Engineer: How does a small helical protein cover a surface where hydrophobic side chains, spread over strands and helices, lie beside charged ones? The target is the DNA binding domain of an excisionase family protein from Mycobacteriales.

Target sequence: MTTTTTTRIRIGTPAVAERLGVSDETIRQEIKRGNLPAIRVGRTYRVLESDVDEYIAAAEAEAYSARKRKVGVEVTSGESEAGAEVRISGPSGSGKSSLVRELRGLWGDAVTAHRYSDDGSEVLRLSTIDVEPSIADVAENDGLPPRFHLANLNA

Starting 64-residue minibinder: SSSEVEEILKRLEQAEKRAEENGDVMKALVAETAKAYVIIFSKKGLLSYEELKKLMSKVFKYLE

Analyst: It has to match both shape and charge. At the start, binder helix 2 lies across target Val75, Val86 and Leu99, while helix 3 meets target Leu106 and Trp107. All structures and binding effects here are computed predictions, not experimental findings. Each round alters the best binder so far, which we call the template.

Engineer: Does leucine 29 to isoleucine make a tighter or a looser binder?

Analyst: Looser, by prediction, so the template stays. Leu29 in binder helix 2 rests against target Val73 and Leu99. Isoleucine branches nearer the backbone and may fit less well, but the variant cannot be placed reliably, so its contacts are unknown.

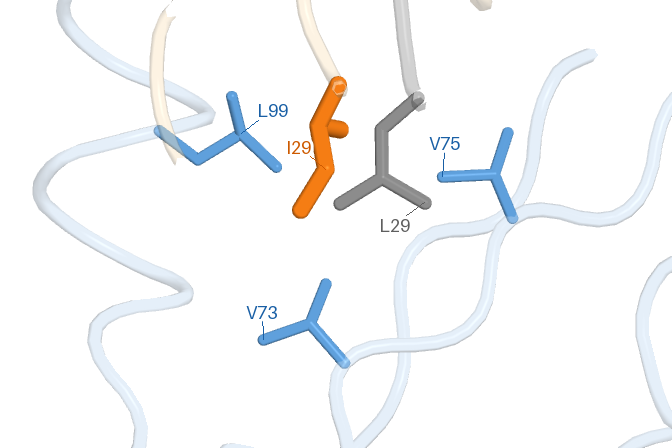
Leucine 29 to isoleucine, with the old side chain gray, the new one orange, and target Val73, Val75 and Leu99 blue. Each close-up shows one of several predicted models, with close polar atoms joined by dashes; the text follows the consensus of the predictions, so the two can differ.

Engineer: Does tyrosine 37 to alanine leave binding intact?

Analyst: Yes, and predicted binding improves greatly, making this the template. On helix 2, Tyr37 touches target Val86, Trp107 and Leu126 and hydrogen-bonds to the Leu126 backbone; alanine only grazes Val86 and Trp107. The binder shifts, its Leu46 reaching target Leu126 as its Val30 leaves target Leu103. Removing the ring probably allows better seating overall.

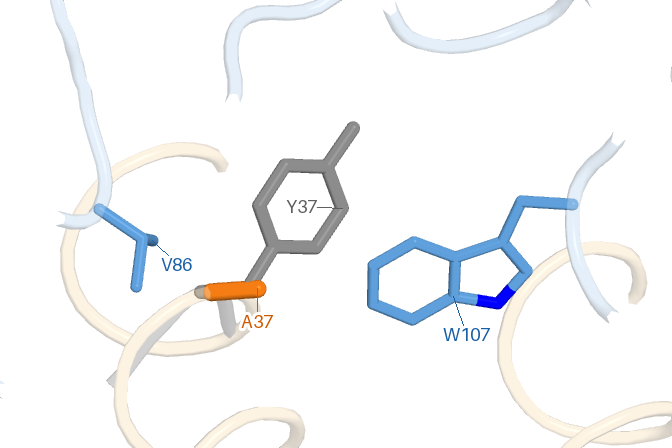
Tyrosine 37 to alanine, beside target Val86 and Trp107.

Engineer: With alanine 36 to valine, lysine 44 to proline and leucine 55 to phenylalanine, does binding go down?

Analyst: Yes, predicted binding falls, and none is kept. In a shifted pose, Val36 adds target Val75 and Ser77, while Phe55 retains target Trp107 and trades Leu153 for Ala110 and Leu126. Pro44 loses the salt bridge to target Glu79 and may distort helix 2, though the blame cannot be apportioned.

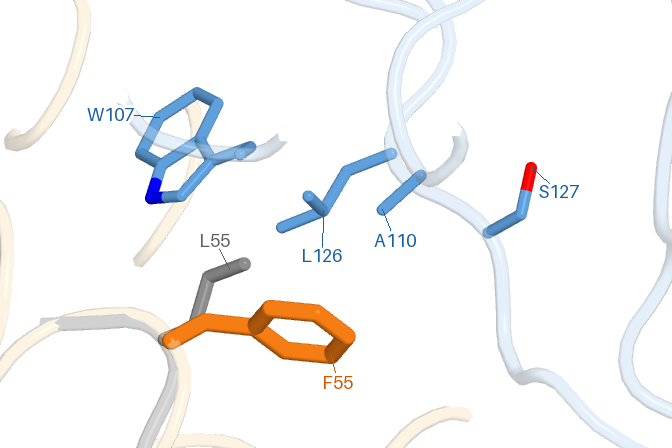
Leucine 55 to phenylalanine, near target Trp107, Ala110 and Leu126.

Engineer: How do valine 25 to isoleucine and lysine 54 to tyrosine affect recognition?

Analyst: Modelled recognition improves, and both enter the template. Val25 has no stable contact by this stage, whereas the longer Ile25 reaches target Tyr64 and Arg67 as the binder moves. On helix 3, position 54 swaps a glancing contact with target Asn154 for equally faint ones with Asp137 and Leu144. Either substitution could be responsible.

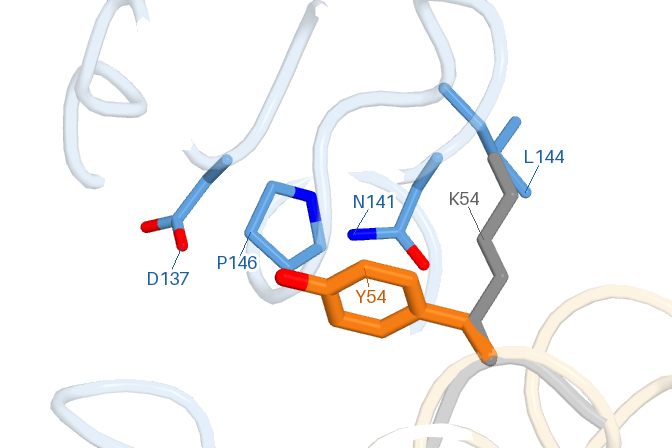
Lysine 54 to tyrosine, near target Asp137 and Leu144.

Engineer: Is the isoleucine 40 to phenylalanine variant stronger or weaker than the template?

Analyst: Much weaker in the prediction, so Ile40 stays. Both side chains meet target Ser77 and Gly78, but the binder moves, and its Glu32 loses target Val75 and a salt bridge to Lys68. The ring seems to need a different seating of helix 2, which is costly here.

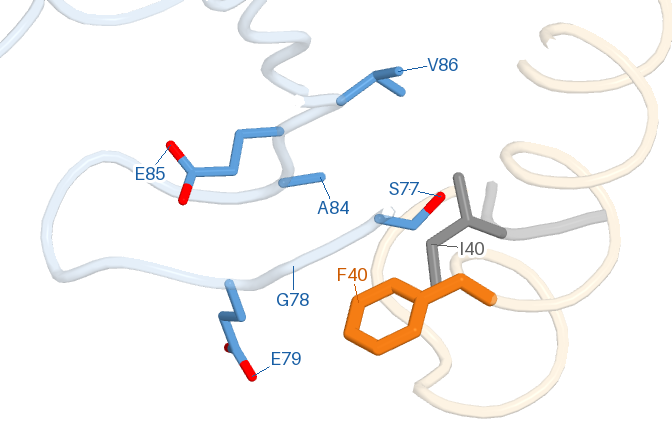
Isoleucine 40 to phenylalanine, near target Ser77, Gly78 and Ala84.

Engineer: Is binding tighter or looser when isoleucine 40 to phenylalanine comes with glutamate 4 to lysine and glutamate 51 to glutamine?

Analyst: Neither; predicted affinity roughly matches the template, which stays. Phe40 now lies against target Val75, Thr76, Ser77 and Ala84. Binder position 51 gives up target Leu150 and merely brushes Phe148, and position 4 has no lasting contact either way. The accompanying substitutions apparently offset the ring's cost, perhaps through a pose that accommodates it.

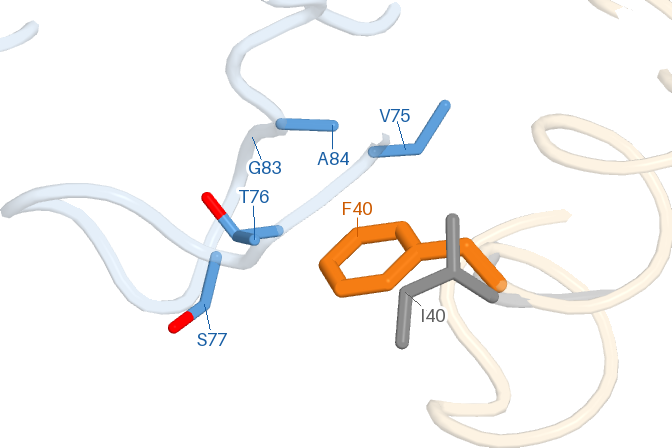
Isoleucine 40 to phenylalanine, near target Val75, Thr76, Ser77 and Ala84.

Engineer: Does binding survive glutamate 20 to aspartate, glutamate 32 to glutamine and alanine 36 to leucine?

Analyst: Yes, it is predicted to be essentially untouched, and the template stands. Asp20 leaves target Tyr64 for Lys68 and a salt bridge with Arg69. Gln32 hydrogen-bonds to that arginine but forfeits the salt bridge to target Lys68, while position 36 moves from target Val86 to Val75 and Thr76. Gains and losses may cancel.

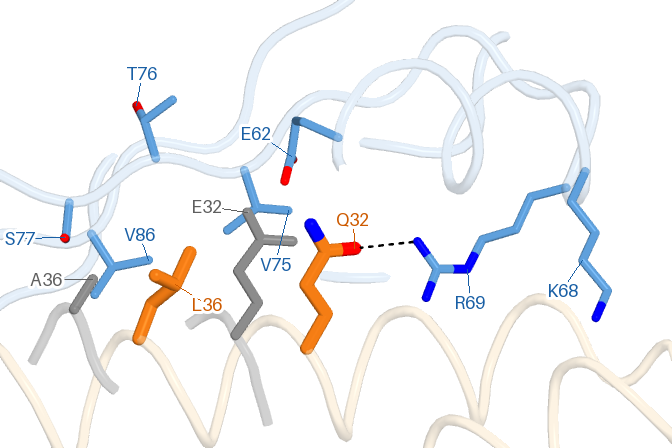
Alanine 36 to leucine and glutamate 32 to glutamine, near target Lys68, Arg69, Val75 and Thr76.

Engineer: Does binding drop after phenylalanine 41 to leucine?

Analyst: Yes, computed binding drops sharply, so Phe41 stays. From helix 2, its ring spans target Ala84, Val86, Arg125 and Leu126, of which leucine retains only Leu126. Binder loop residues Leu46 and Leu47 also lose that target leucine, suggesting that the ring both covers the strands and organises its neighbours.

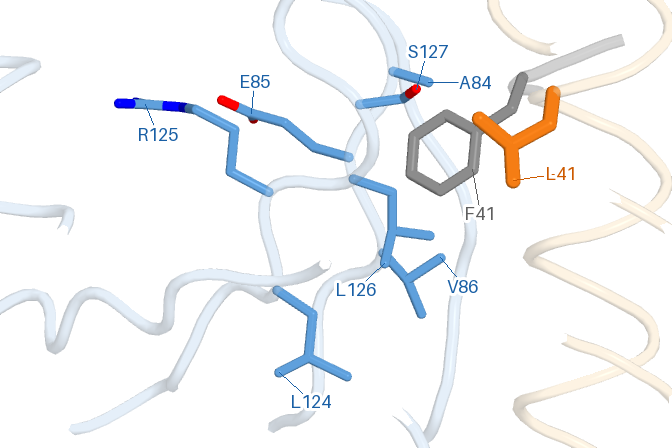
Phenylalanine 41 to leucine, near target Ala84, Val86, Arg125 and Leu126.

Engineer: What happens to recognition with lysine 35 to arginine, alanine 37 to tyrosine and tyrosine 54 to lysine?

Analyst: Predicted recognition suffers badly, and all are discarded. Neither Arg35 nor Lys54 holds a steady contact. Where Ala37 touches only target Trp107, tyrosine adds Val86, Leu124, Leu126 and backbone hydrogen bonds, and the pose changes. That fits the earlier hint that bulk here hinders seating despite added contacts, although the other substitutions may contribute.

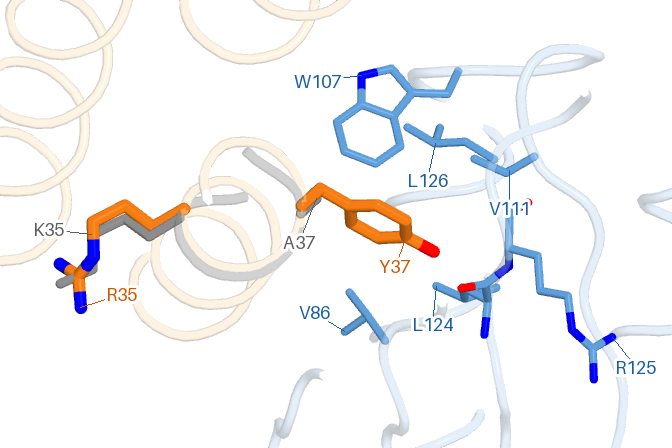
Alanine 37 to tyrosine and lysine 35 to arginine, with target Val86, Trp107, Leu124 and Leu126.

Engineer: Which describes alanine 36 to leucine alone, stronger or weaker?

Analyst: Weaker, as modelled, so Ala36 remains. Leucine exchanges target Val86 for Val75, Thr76 and Ser77, while binder Ile40 loses target Gly78 and binder Glu51 loses target Leu150. A small side chain probably suits this spot against the strands, and the earlier combination may have masked leucine's cost.

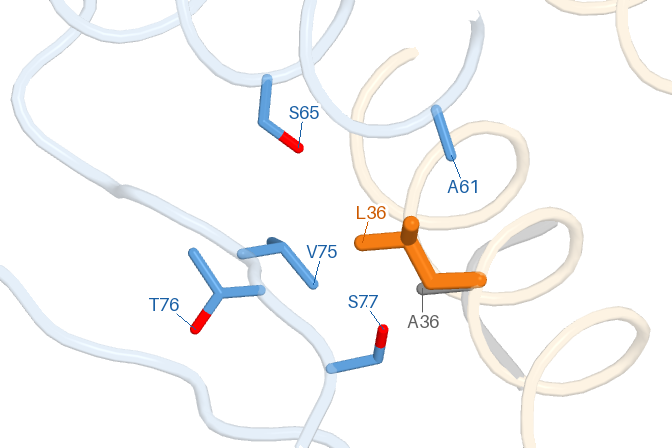
Alanine 36 to leucine, beside target Val75, Thr76 and Ser77.

Engineer: Does lysine 58 to tyrosine tighten or loosen binding?

Analyst: Neither; expected affinity is about the same, and the template is unchanged. Either side chain leans from helix 3 onto target Leu106, so the ring seems to offer little beyond lysine's hydrocarbon stem.

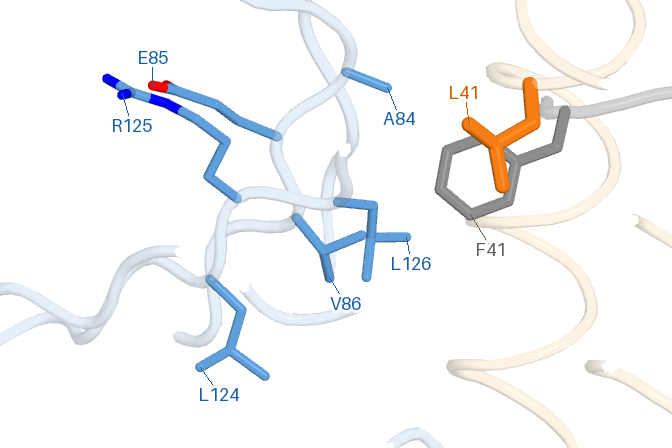
Phenylalanine 41 to leucine, near target Ala84, Val86, Arg125 and Leu126.

Engineer: Is binding preserved with phenylalanine 41 to leucine plus lysine 58 to arginine, the round that directly precedes that tyrosine variant on the same template?

Analyst: No, predicted binding is severely impaired, and neither is kept. Arg58 hydrogen-bonds to the backbone of target Gly105 and Leu106, but Leu41 again loses target Ala84, Val86 and Arg125. Since leucine alone is so damaging, the missing ring is the likely cause.

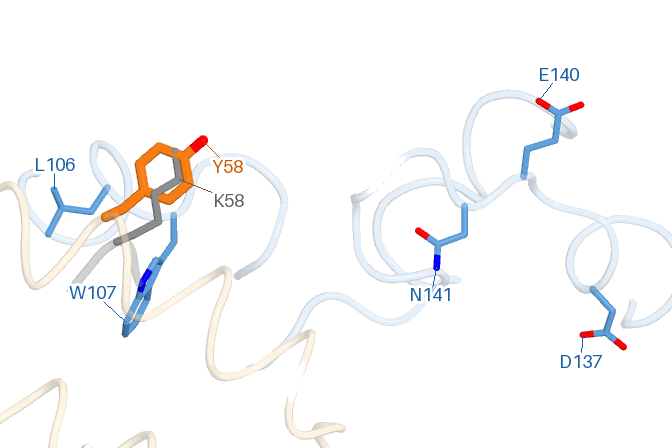
Lysine 58 to tyrosine, near target Leu106 and Trp107.

Engineer: Does leucine 29 to alanine lower binding?

Analyst: Yes, modelled binding goes down, so Leu29 stays. Alanine retains target Leu99 but loses Val73. Binder Glu20 also parts from target Tyr64, and binder Glu32 from target Lys68 and Val75. Together with the isoleucine result, this suggests that leucine's reach and shape both matter.

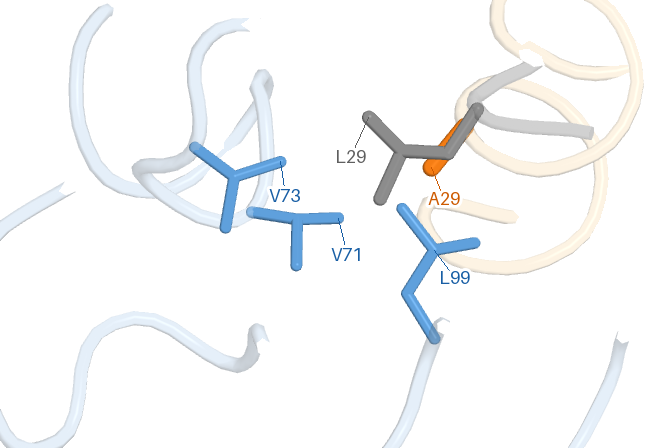
Leucine 29 to alanine, near target Val71, Val73 and Leu99.

Engineer: How does recognition respond to threonine 33 to leucine, leucine 46 to asparagine and glutamate 50 to tyrosine?

Analyst: It suffers greatly in the prediction, and the template holds. Position 33 keeps target Leu103 and trades Val75 for Val73, Val86, Ile88 and Leu99. Tyr50 newly reaches target Pro146, Arg147 and Phe148, while Asn46 loses target Leu126 and Asn154. The pose shifts; crowding at 33 or a more polar loop could be responsible, but neither is isolated.

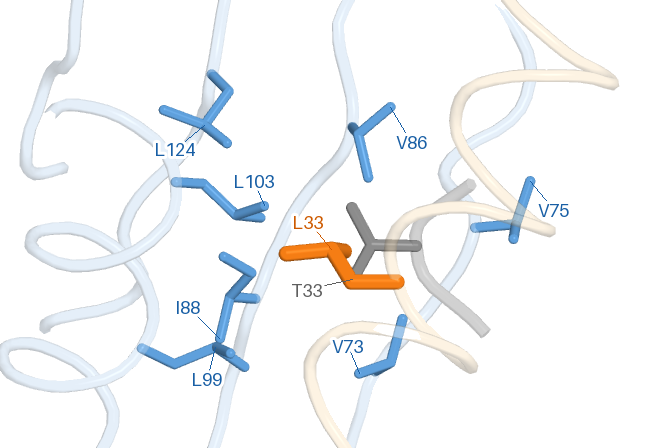
Threonine 33 to leucine, among target Val73, Val86, Ile88, Leu99 and Leu103.

Engineer: Do glutamate 4 to lysine and lysine 58 to arginine give a stronger binder or a weaker one?

Analyst: Neither; it is predicted to bind equivalently and is not adopted. Position 4 still lacks a stable contact. Arg58 leaves target Leu106 for salt bridges with Asp137 and Glu140, which may gain little because water competes for those charges.

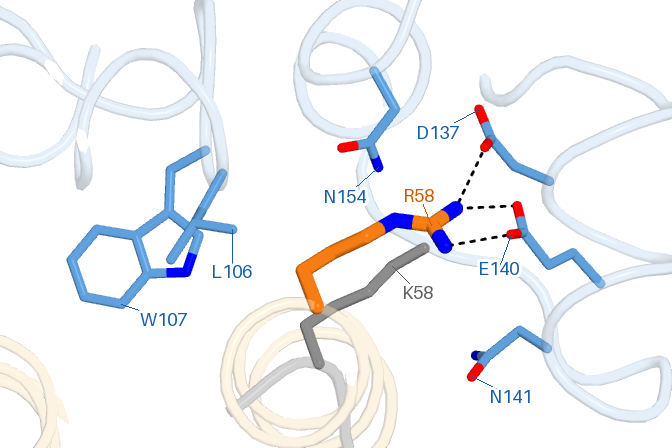
Lysine 58 to arginine, near target Leu106, Asp137 and Glu140.

Engineer: Is binding tighter or looser with glutamate 20 to aspartate, glutamate 50 to glycine and lysine 58 to arginine?

Analyst: Tighter, by prediction, and all join the template. Asp20 keeps target Tyr64, now with a hydrogen bond, and adds Lys68 and a salt bridge to Arg69. In the shifted pose, its helix 1 neighbours Glu16 and Glu21 reach target Arg69 and Arg67 respectively. Gly50 skims target Leu144, and Arg58 hydrogen-bonds to the target's Leu106 backbone. Better charge pairing is plausible, but Asp20 and Arg58 also appear in neutral combinations, so no single substitution earns the credit.

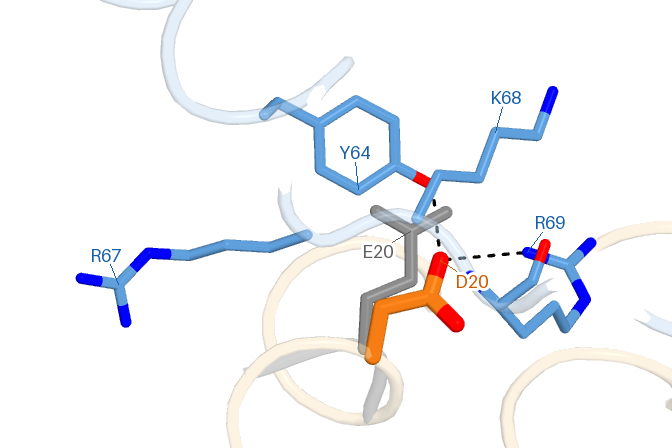
Glutamate 20 to aspartate, near target Tyr64, Arg67, Lys68 and Arg69.

Engineer: Which design comes out best overall?

Analyst: That latest template, predicted to bind far better than the start. It carries Asp20, Ile25, Ala37, Gly50, Tyr54 and Arg58.

Final sequence: SSSEVEEILKRLEQAEKRADENGDIMKALVAETAKAAVIIFSKKGLLSYGELKYLMSRVFKYLE

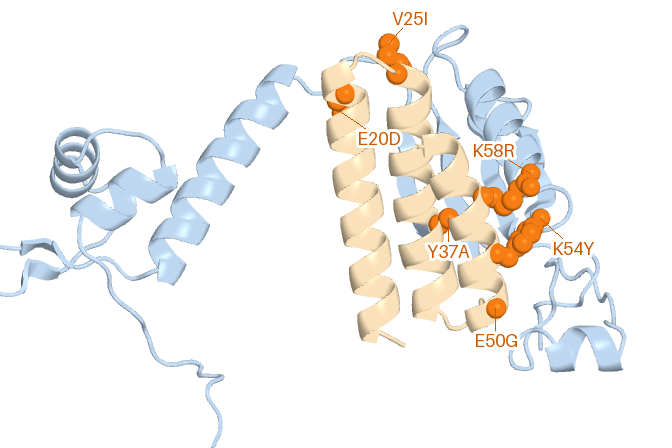
The whole final complex, with the target pale blue, the binder pale orange, and side chains that differ from the start as orange spheres.

Engineer: What does this target want from a binder?

Analyst: The predictions favor a hydrophobic helix 2 face with carefully sized side chains. Aromatic Phe41 covers target Ala84, Val86 and Leu126, Leu29 reaches target Val73 and Leu99, and Ile40 fits beside target Ser77 and Gly78. Between them, small alanines at 36 and 37 suit target Val86 and Trp107.

Around that face, the favored design sets acidic helix 1 residues against target Arg67 and Arg69, Lys44 against target Glu79, and loop leucines against target Leu126. Helix 3 covers target Leu106 and Trp107, with binder position 58 tolerating lysine, arginine or tyrosine.

The predictions argue against shrinking Phe41, shortening or rebranching Leu29, and adding bulk at 37, or at 36 and 40 without compensating changes. Extra contacts from a larger side chain can come at the expense of the fit elsewhere.